Recognition of a DUF4268 domain-containing protein by a nanobody

A protein surface that mixes hydrocarbon with charge asks two things of a binder. Its nonpolar side chains must be covered closely enough to displace water, while its charged groups must either stay hydrated or be given new partners. The site considered here, on a DUF4268 domain-containing protein, posed this problem on a mostly helical surface, where leucine, alanine, proline and methionine lay among glutamate, arginine and lysine. The binder was a nanobody. All structures and effects on binding described here were predicted by computation, and none was measured in a laboratory.

Target sequence: MRSTGGNNGDGPHGRRSSVNPSSGGLLTPSEFFTGLRKGVKATLPKEMRGCETGRGHSRLLKLHYDRREFHYEAWHHTGAGRLEVGLHFEGTPELNQEAFDYFRPRMVEIKASVPRAELEPWDRGWSRLYETLPAPQLDEHVMQSAIERLAAYMITLQPLVTAFLLKHPKP

Starting nanobody sequence: EVQLVESGGGLVQPGGSLTLSCAASGFTFTEAVMAWYRQAPGKKRELVAYILNPRSTEYMKSVKGRFTISRDNAKNSVYLQMNSLRAEDTAVYYCAALEIYGGRFYWGQGTLVTVSS

Residues are numbered sequentially along each chain, without an antibody numbering scheme. In the starting model, the nanobody's three binding loops (CDR1, CDR2 and CDR3) converged on a helical stretch of the target from Gln158 to Lys167. Binder residues Val33, Leu47, Tyr50, Leu52, Leu98, Ile100 and Phe105 lay along it. Binder Tyr101 reached target Glu47, Met48 and Gln158, binder Glu58 formed salt bridges with target Arg106 and Lys167, and binder Glu31 sat near the like charge of target Glu47. Each mutant was compared with the parent sequence, meaning the best design up to that point.

1. The double mutant Arg55Ser and Glu99Leu underperformed the parent sequence in silico. Binder Arg55, in CDR2, had made no lasting contact, and Glu99, in CDR3, had only grazed target Thr162. The mutant could not be placed reliably on the target. These sparse contacts did not explain the loss, and neither mutation could be blamed separately.

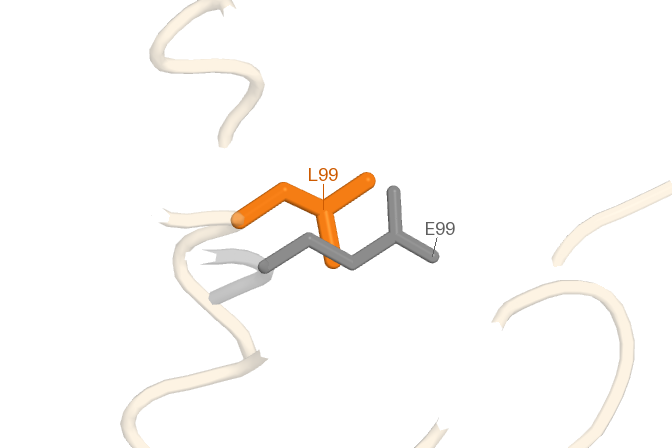
Close-up of Glu99Leu, with the old side chain gray and the new one orange; target residues are blue in close-ups, but none is near enough to appear here. In every panel, a dashed line is a polar contact in that particular model; the discussion ignores those that don't recur across predictions.

2. With Tyr59Phe and Tyr101His together, the nanobody was expected to be a much weaker binder. Its Tyr59, in CDR2, had no regular partner, whereas Tyr101, in CDR3, had rested against target Glu47, Met48 and Gln158. No dependable model of the new complex emerged. A smaller, more polar imidazole may have covered that patch poorly, although an effect of removing the hydroxyl at position 59 could not be excluded.

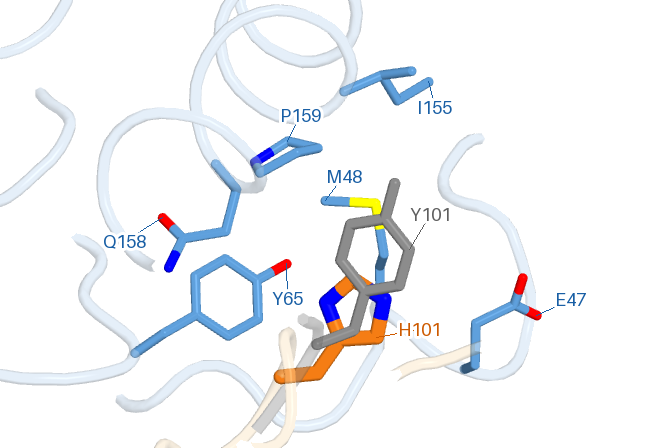
Tyr101His among target Glu47, Met48, Tyr65, Ile155, Gln158 and Pro159.

3. Combining Leu52Trp with Glu99Thr gave a mutant that underperformed by a wide margin in silico. Binder Leu52, in CDR2, had lain against target Pro159, a nonpolar pairing of an aliphatic chain with the proline ring, while Glu99 had been marginal to the interface. The mutant's binding geometry was uncertain. The indole may have been too bulky for the leucine's place, but its effect was not separated from that of the threonine.

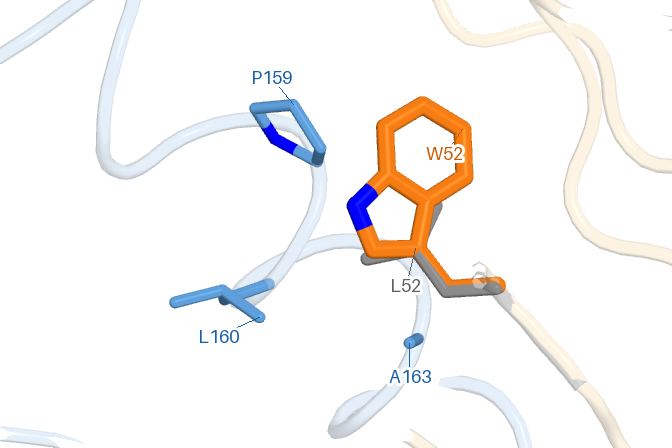
Leu52Trp, with the mutant overlaid on the parent's pose, beside target Pro159, Leu160 and Ala163.

4. Arg55Tyr performed about as well as the parent sequence in silico. Neither side chain held a persistent contact with the target from this CDR2 position, which probably explained why a positive charge could be traded for an aromatic ring with so little effect. Arginine was retained.

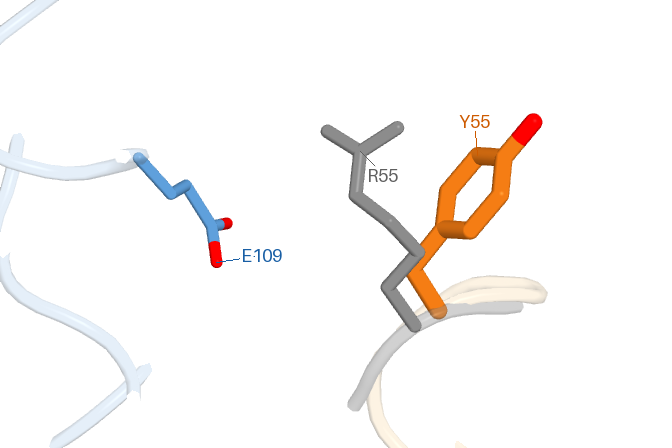
Arg55Tyr, drawn with target Glu109.

5. The Tyr50Phe mutation left predicted binding essentially unchanged. Both rings at this CDR2 position lay against target Ala163 and Leu166, and phenylalanine also reached Lys167. Because the two residues differ only by a hydroxyl, the result suggested that the ring supplied most of the contribution here. The parent sequence kept its tyrosine.

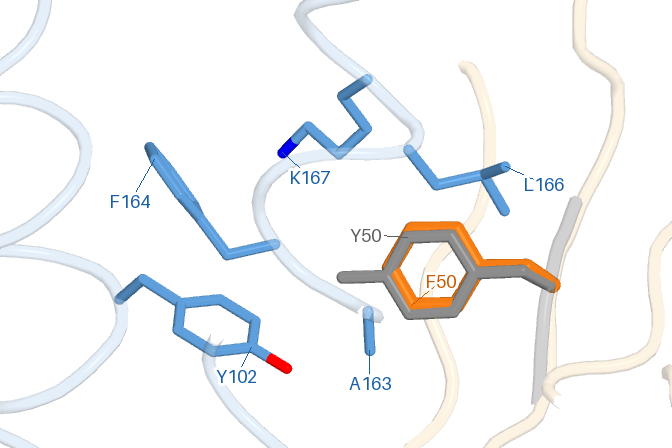
Tyr50Phe beside target Tyr102, Ala163, Phe164, Leu166 and Lys167.

6. Gly102Ser outperformed the parent sequence in silico. The glycine, in the binder's CDR3, had brushed target Tyr65, and the serine made similarly faint contact with neighbouring Asp66. These contacts did not account for the gain. Serine allows fewer backbone conformations than glycine, so it may have steadied the loop carrying binder Ile100 and Tyr101. The mutant became the new parent sequence.

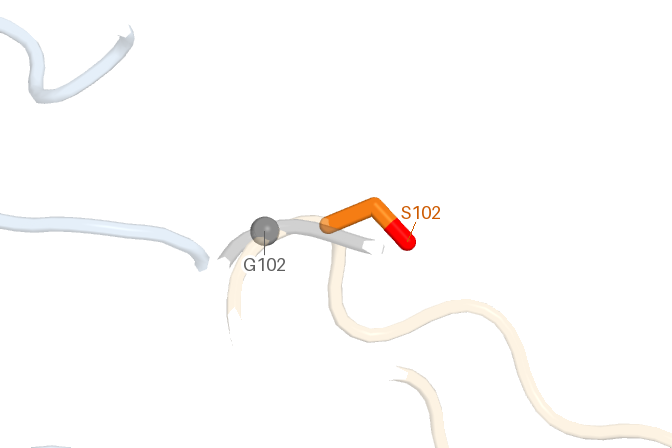
Gly102Ser, with no target residue near enough to be drawn.

7. The Leu52Phe mutant was expected to be a weaker binder than its parent. Leucine had met target Pro159, but phenylalanine found no stable contact, and the interface shifted elsewhere. Binder Tyr101 gained a backbone hydrogen bond to target Gln158 and contact with Pro159, and binder Phe105 reached target Pro169. Meanwhile, binder Ile100 lost target Gln158, and binder Tyr50 lost both its contact with target Ala163 and a hydrogen bond to target Tyr102 that was present in this parent. A rigid aromatic ring apparently fitted position 52 less well than leucine, consistent with the tryptophan double mutant.

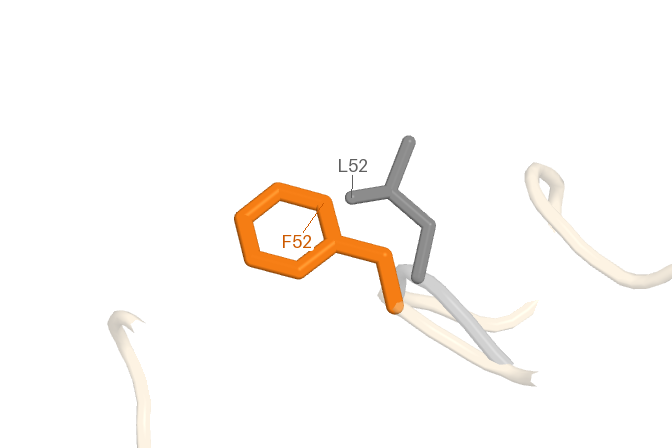
Leu52Phe, with the parent binder overlaid on the mutant's pose and no target residue within drawing distance.

8. In silico, Tyr101Trp underperformed the parent sequence. The binder's tyrosine had spanned target Glu47, Met48 and Gln158, and no trustworthy arrangement was found with tryptophan in its place. Aromatic character alone therefore seemed insufficient. The size and outline of the ring, or its hydroxyl, probably mattered as well.

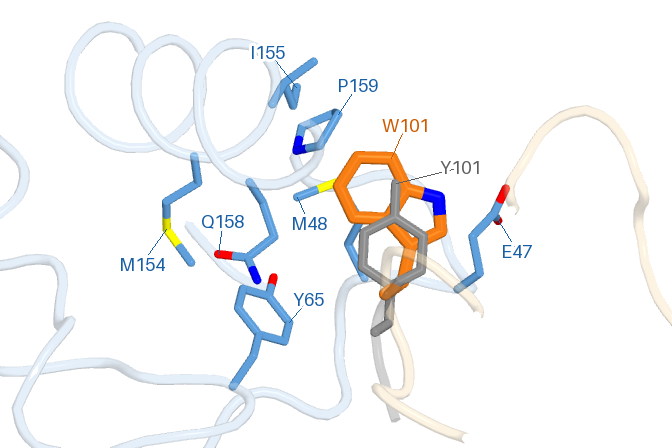
Tyr101Trp with nearby target residues, including Glu47, Met48, Tyr65, Met154 and Gln158.

9. Val33Met and Glu58Val, introduced together, were expected to give a far weaker binder. Val33, in the nanobody's CDR1, had sat against target Thr162, Ala163 and Leu166, and Glu58, in CDR2, had formed a salt bridge with target Arg106 in this parent. The new contacts could not be assigned with confidence. The longer methionine may have crowded the helix, and valine at position 58 could not form an ion pair. Either change, or both, could have caused the loss.

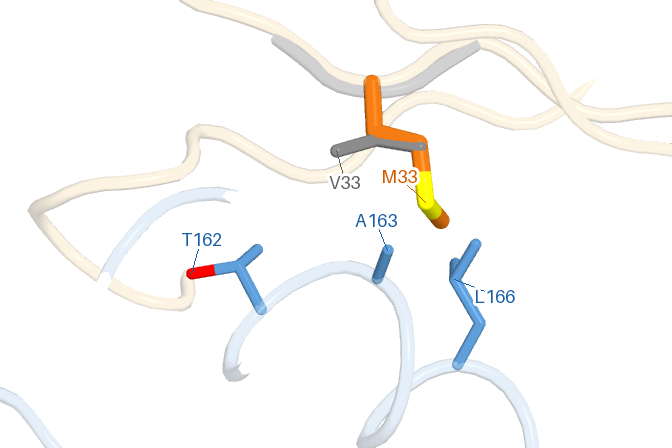
Val33Met, with the mutant superposed on the parent's pose, next to target Thr162, Ala163 and Leu166.

10. The Glu58Asp mutant was on a par with the parent sequence in silico. The binder's glutamate had paired with target Arg106, whereas aspartate, shorter by one methylene, lay against target Lys167 and formed its salt bridge there. Binder Tyr50 also lost its hydrogen bond to target Tyr102. With two basic target residues nearby, a carboxylate could apparently change partners at little net cost. The mutation was not carried forward.

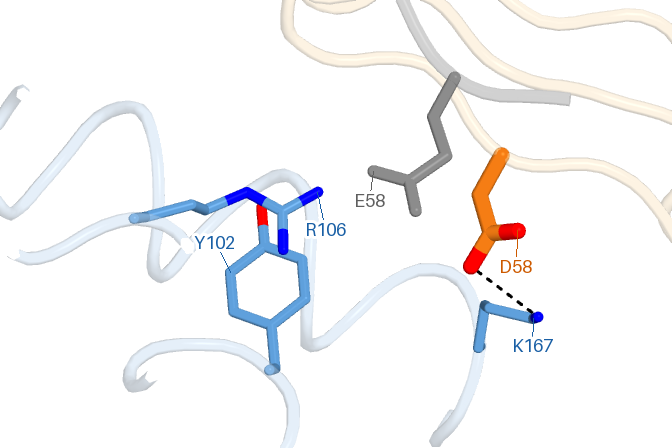
Glu58Asp with target Tyr102, Arg106 and Lys167.

11. Tyr101Asn underperformed severely in silico. It replaced the CDR3 ring that had covered target Glu47, Met48 and Gln158 with a short amide, and the mutant had no well-defined position on the target. Asparagine can form hydrogen bonds, but it probably lacked the reach and flat surface needed to cover a methionine and the methylene groups of the adjacent polar residues.

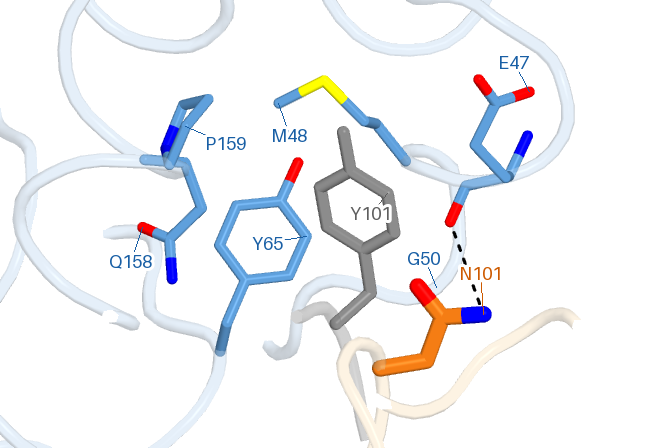
Tyr101Asn amid target Glu47, Met48, Gly50, Tyr65, Gln158 and Pro159.

12. For Ile100Asn, the expectation was a much weaker binder. This CDR3 isoleucine had fitted against target Gln158, Pro159 and Thr162, while its backbone formed a hydrogen bond to Thr162. The mutant complex was too uncertain to interpret. Asparagine is not much smaller than isoleucine, but its amide is costly to remove from water, so the loss of a well-fitted hydrocarbon surface was a likely cause.

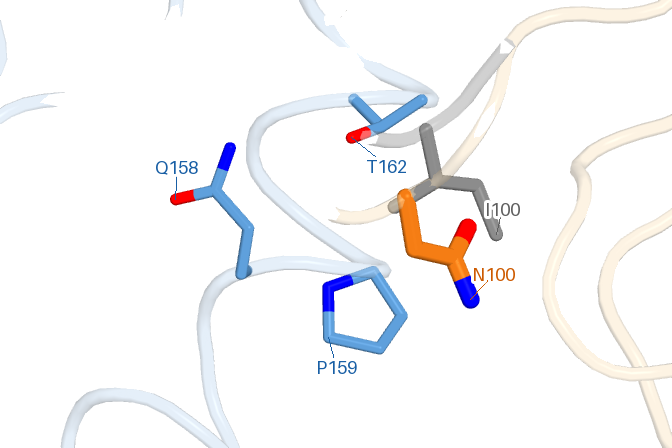
Ile100Asn beside target Gln158, Pro159 and Thr162.

13. The Ile100Trp mutant underperformed its parent in silico. No reliable model showed what replaced the isoleucine's contacts with target Gln158, Pro159 and Thr162. The penalty was smaller than with asparagine, which suggested that nonpolar character counted here, but that a broad indole could not reproduce the fit of a compact, branched chain.

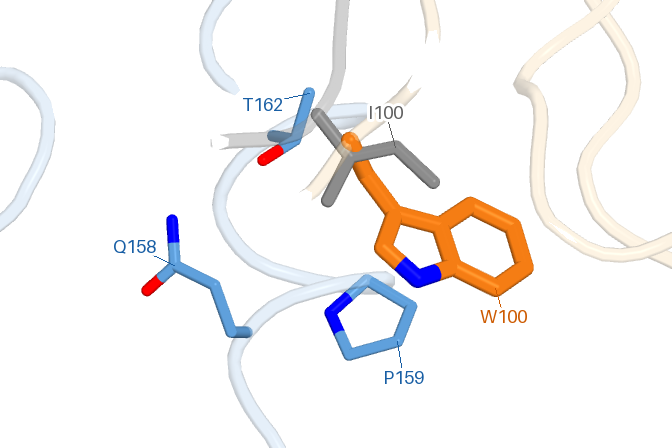
Ile100Trp, shown with target Gln158, Pro159 and Thr162.

14. With Tyr101Arg, the nanobody was expected to bind far more weakly. Arginine might in principle have paired with target Glu47, which the tyrosine had touched along with Met48 and Gln158, but no convincing complex was obtained. A flexible, strongly hydrated cation seemed a poor substitute for the ring. Together with the other mutations at this position, the result pointed to a patch that selected for tyrosine's shape more than for complementary charge.

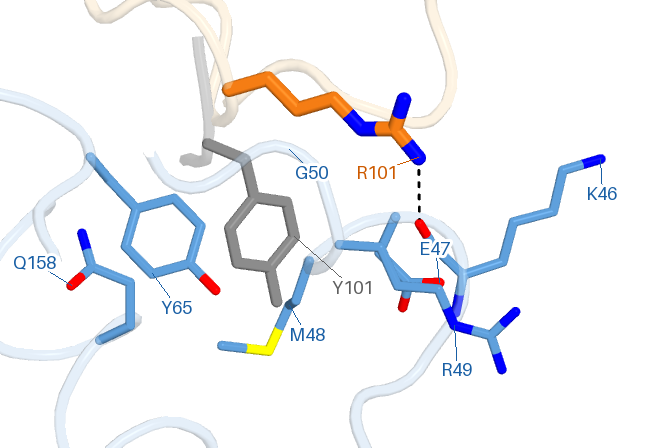
Tyr101Arg with surrounding target residues, including Lys46, Glu47, Met48, Arg49, Tyr65 and Gln158.

15. Ser56Asn outperformed the parent sequence by a large margin in silico. The serine, in CDR2, had no consistent partner, whereas asparagine formed hydrogen bonds with target Arg106 and Glu109. An amide suits such a pair, because its oxygen can accept a bond from arginine while its nitrogen donates one to glutamate. Elsewhere, binder Leu52 gained contact with target Ala163, and binder Tyr50 lost its hydrogen bond to target Tyr102. The new polar bridge was the most plausible source of the gain, and Asn56 joined Ser102 in the parent sequence.

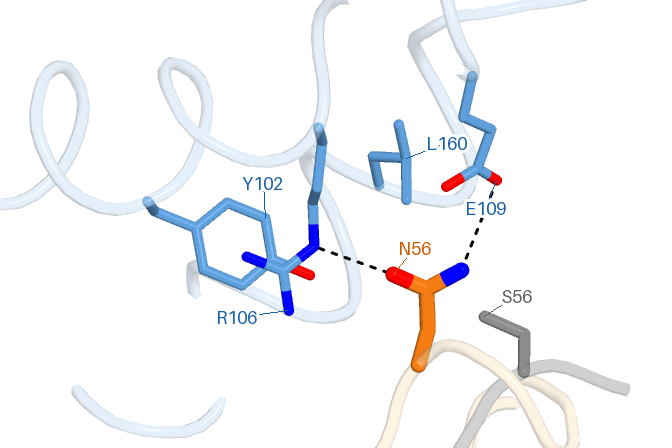
Ser56Asn with target Tyr102, Arg106, Glu109 and Leu160.

16. The mutant carrying Leu98Val and Phe105Tyr was expected to be a stronger binder than its parent. Both positions lay in CDR3. Binder Leu98 had contacted target Thr162 and Leu166, of which valine kept only Leu166. Binder Phe105 had rested on that same leucine, which tyrosine merely skimmed. These reduced contacts did not explain the improvement. The loop's own conformation or solvation may have benefited, but neither mutation could be credited alone. Both were kept.

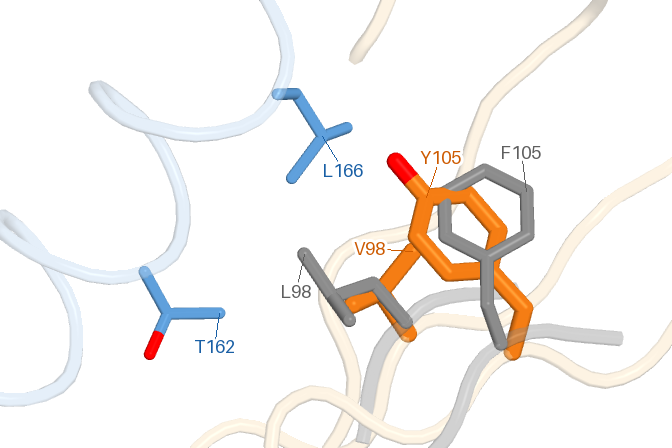
Leu98Val and Phe105Tyr near target Thr162 and Leu166.

The highest-ranked design of the series thus carried Ser56Asn, Leu98Val, Gly102Ser and Phe105Tyr. It far outperformed the starting nanobody in silico, and its interface was predicted with confidence.

Final nanobody sequence: EVQLVESGGGLVQPGGSLTLSCAASGFTFTEAVMAWYRQAPGKKRELVAYILNPRNTEYMKSVKGRFTISRDNAKNSVYLQMNSLRAEDTAVYYCAAVEIYSGRYYWGQGTLVTVSS

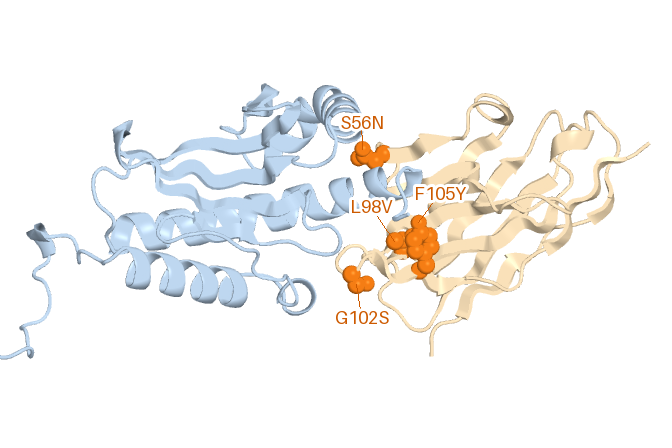
The whole final complex, with the target pale blue, the nanobody pale orange and the side chains that differ from the start as orange spheres.

Overall, the predictions favored a binder that laid closely fitting nonpolar side chains along the target from Gln158 to Leu166. In the final model, binder Val33, Leu47, Tyr50 and Val98 gathered around target Leu166, and binder Leu52 covered target Pro159, Leu160 and Ala163. Binder Ile100 met target Gln158 and Pro159 while its backbone bonded to Thr162, and binder Tyr101 covered target Glu47, Met48, Tyr65 and Gln158. Single mutations supported branched aliphatic residues at binder positions 52 and 100 and tyrosine at 101, whereas either tyrosine or phenylalanine served at 50.

Beside this core, the predictions favored asparagine at binder position 56, bridging target Arg106 and Glu109, and accepted either acidic residue at 58, facing target Arg106 or Lys167. They also preferred binder Ser102 and the pairing of Val98 with Tyr105, for reasons the contacts left open. They weighed against an aromatic ring at 52, asparagine or tryptophan at 100, and every replacement tried at 101, while the evidence against methionine at 33, valine at 58 and changes at 99 came only from double mutants. The favored binder avoided extra bulk or polarity in its packed core and offered matching hydrogen-bond partners to the charged residues alongside it.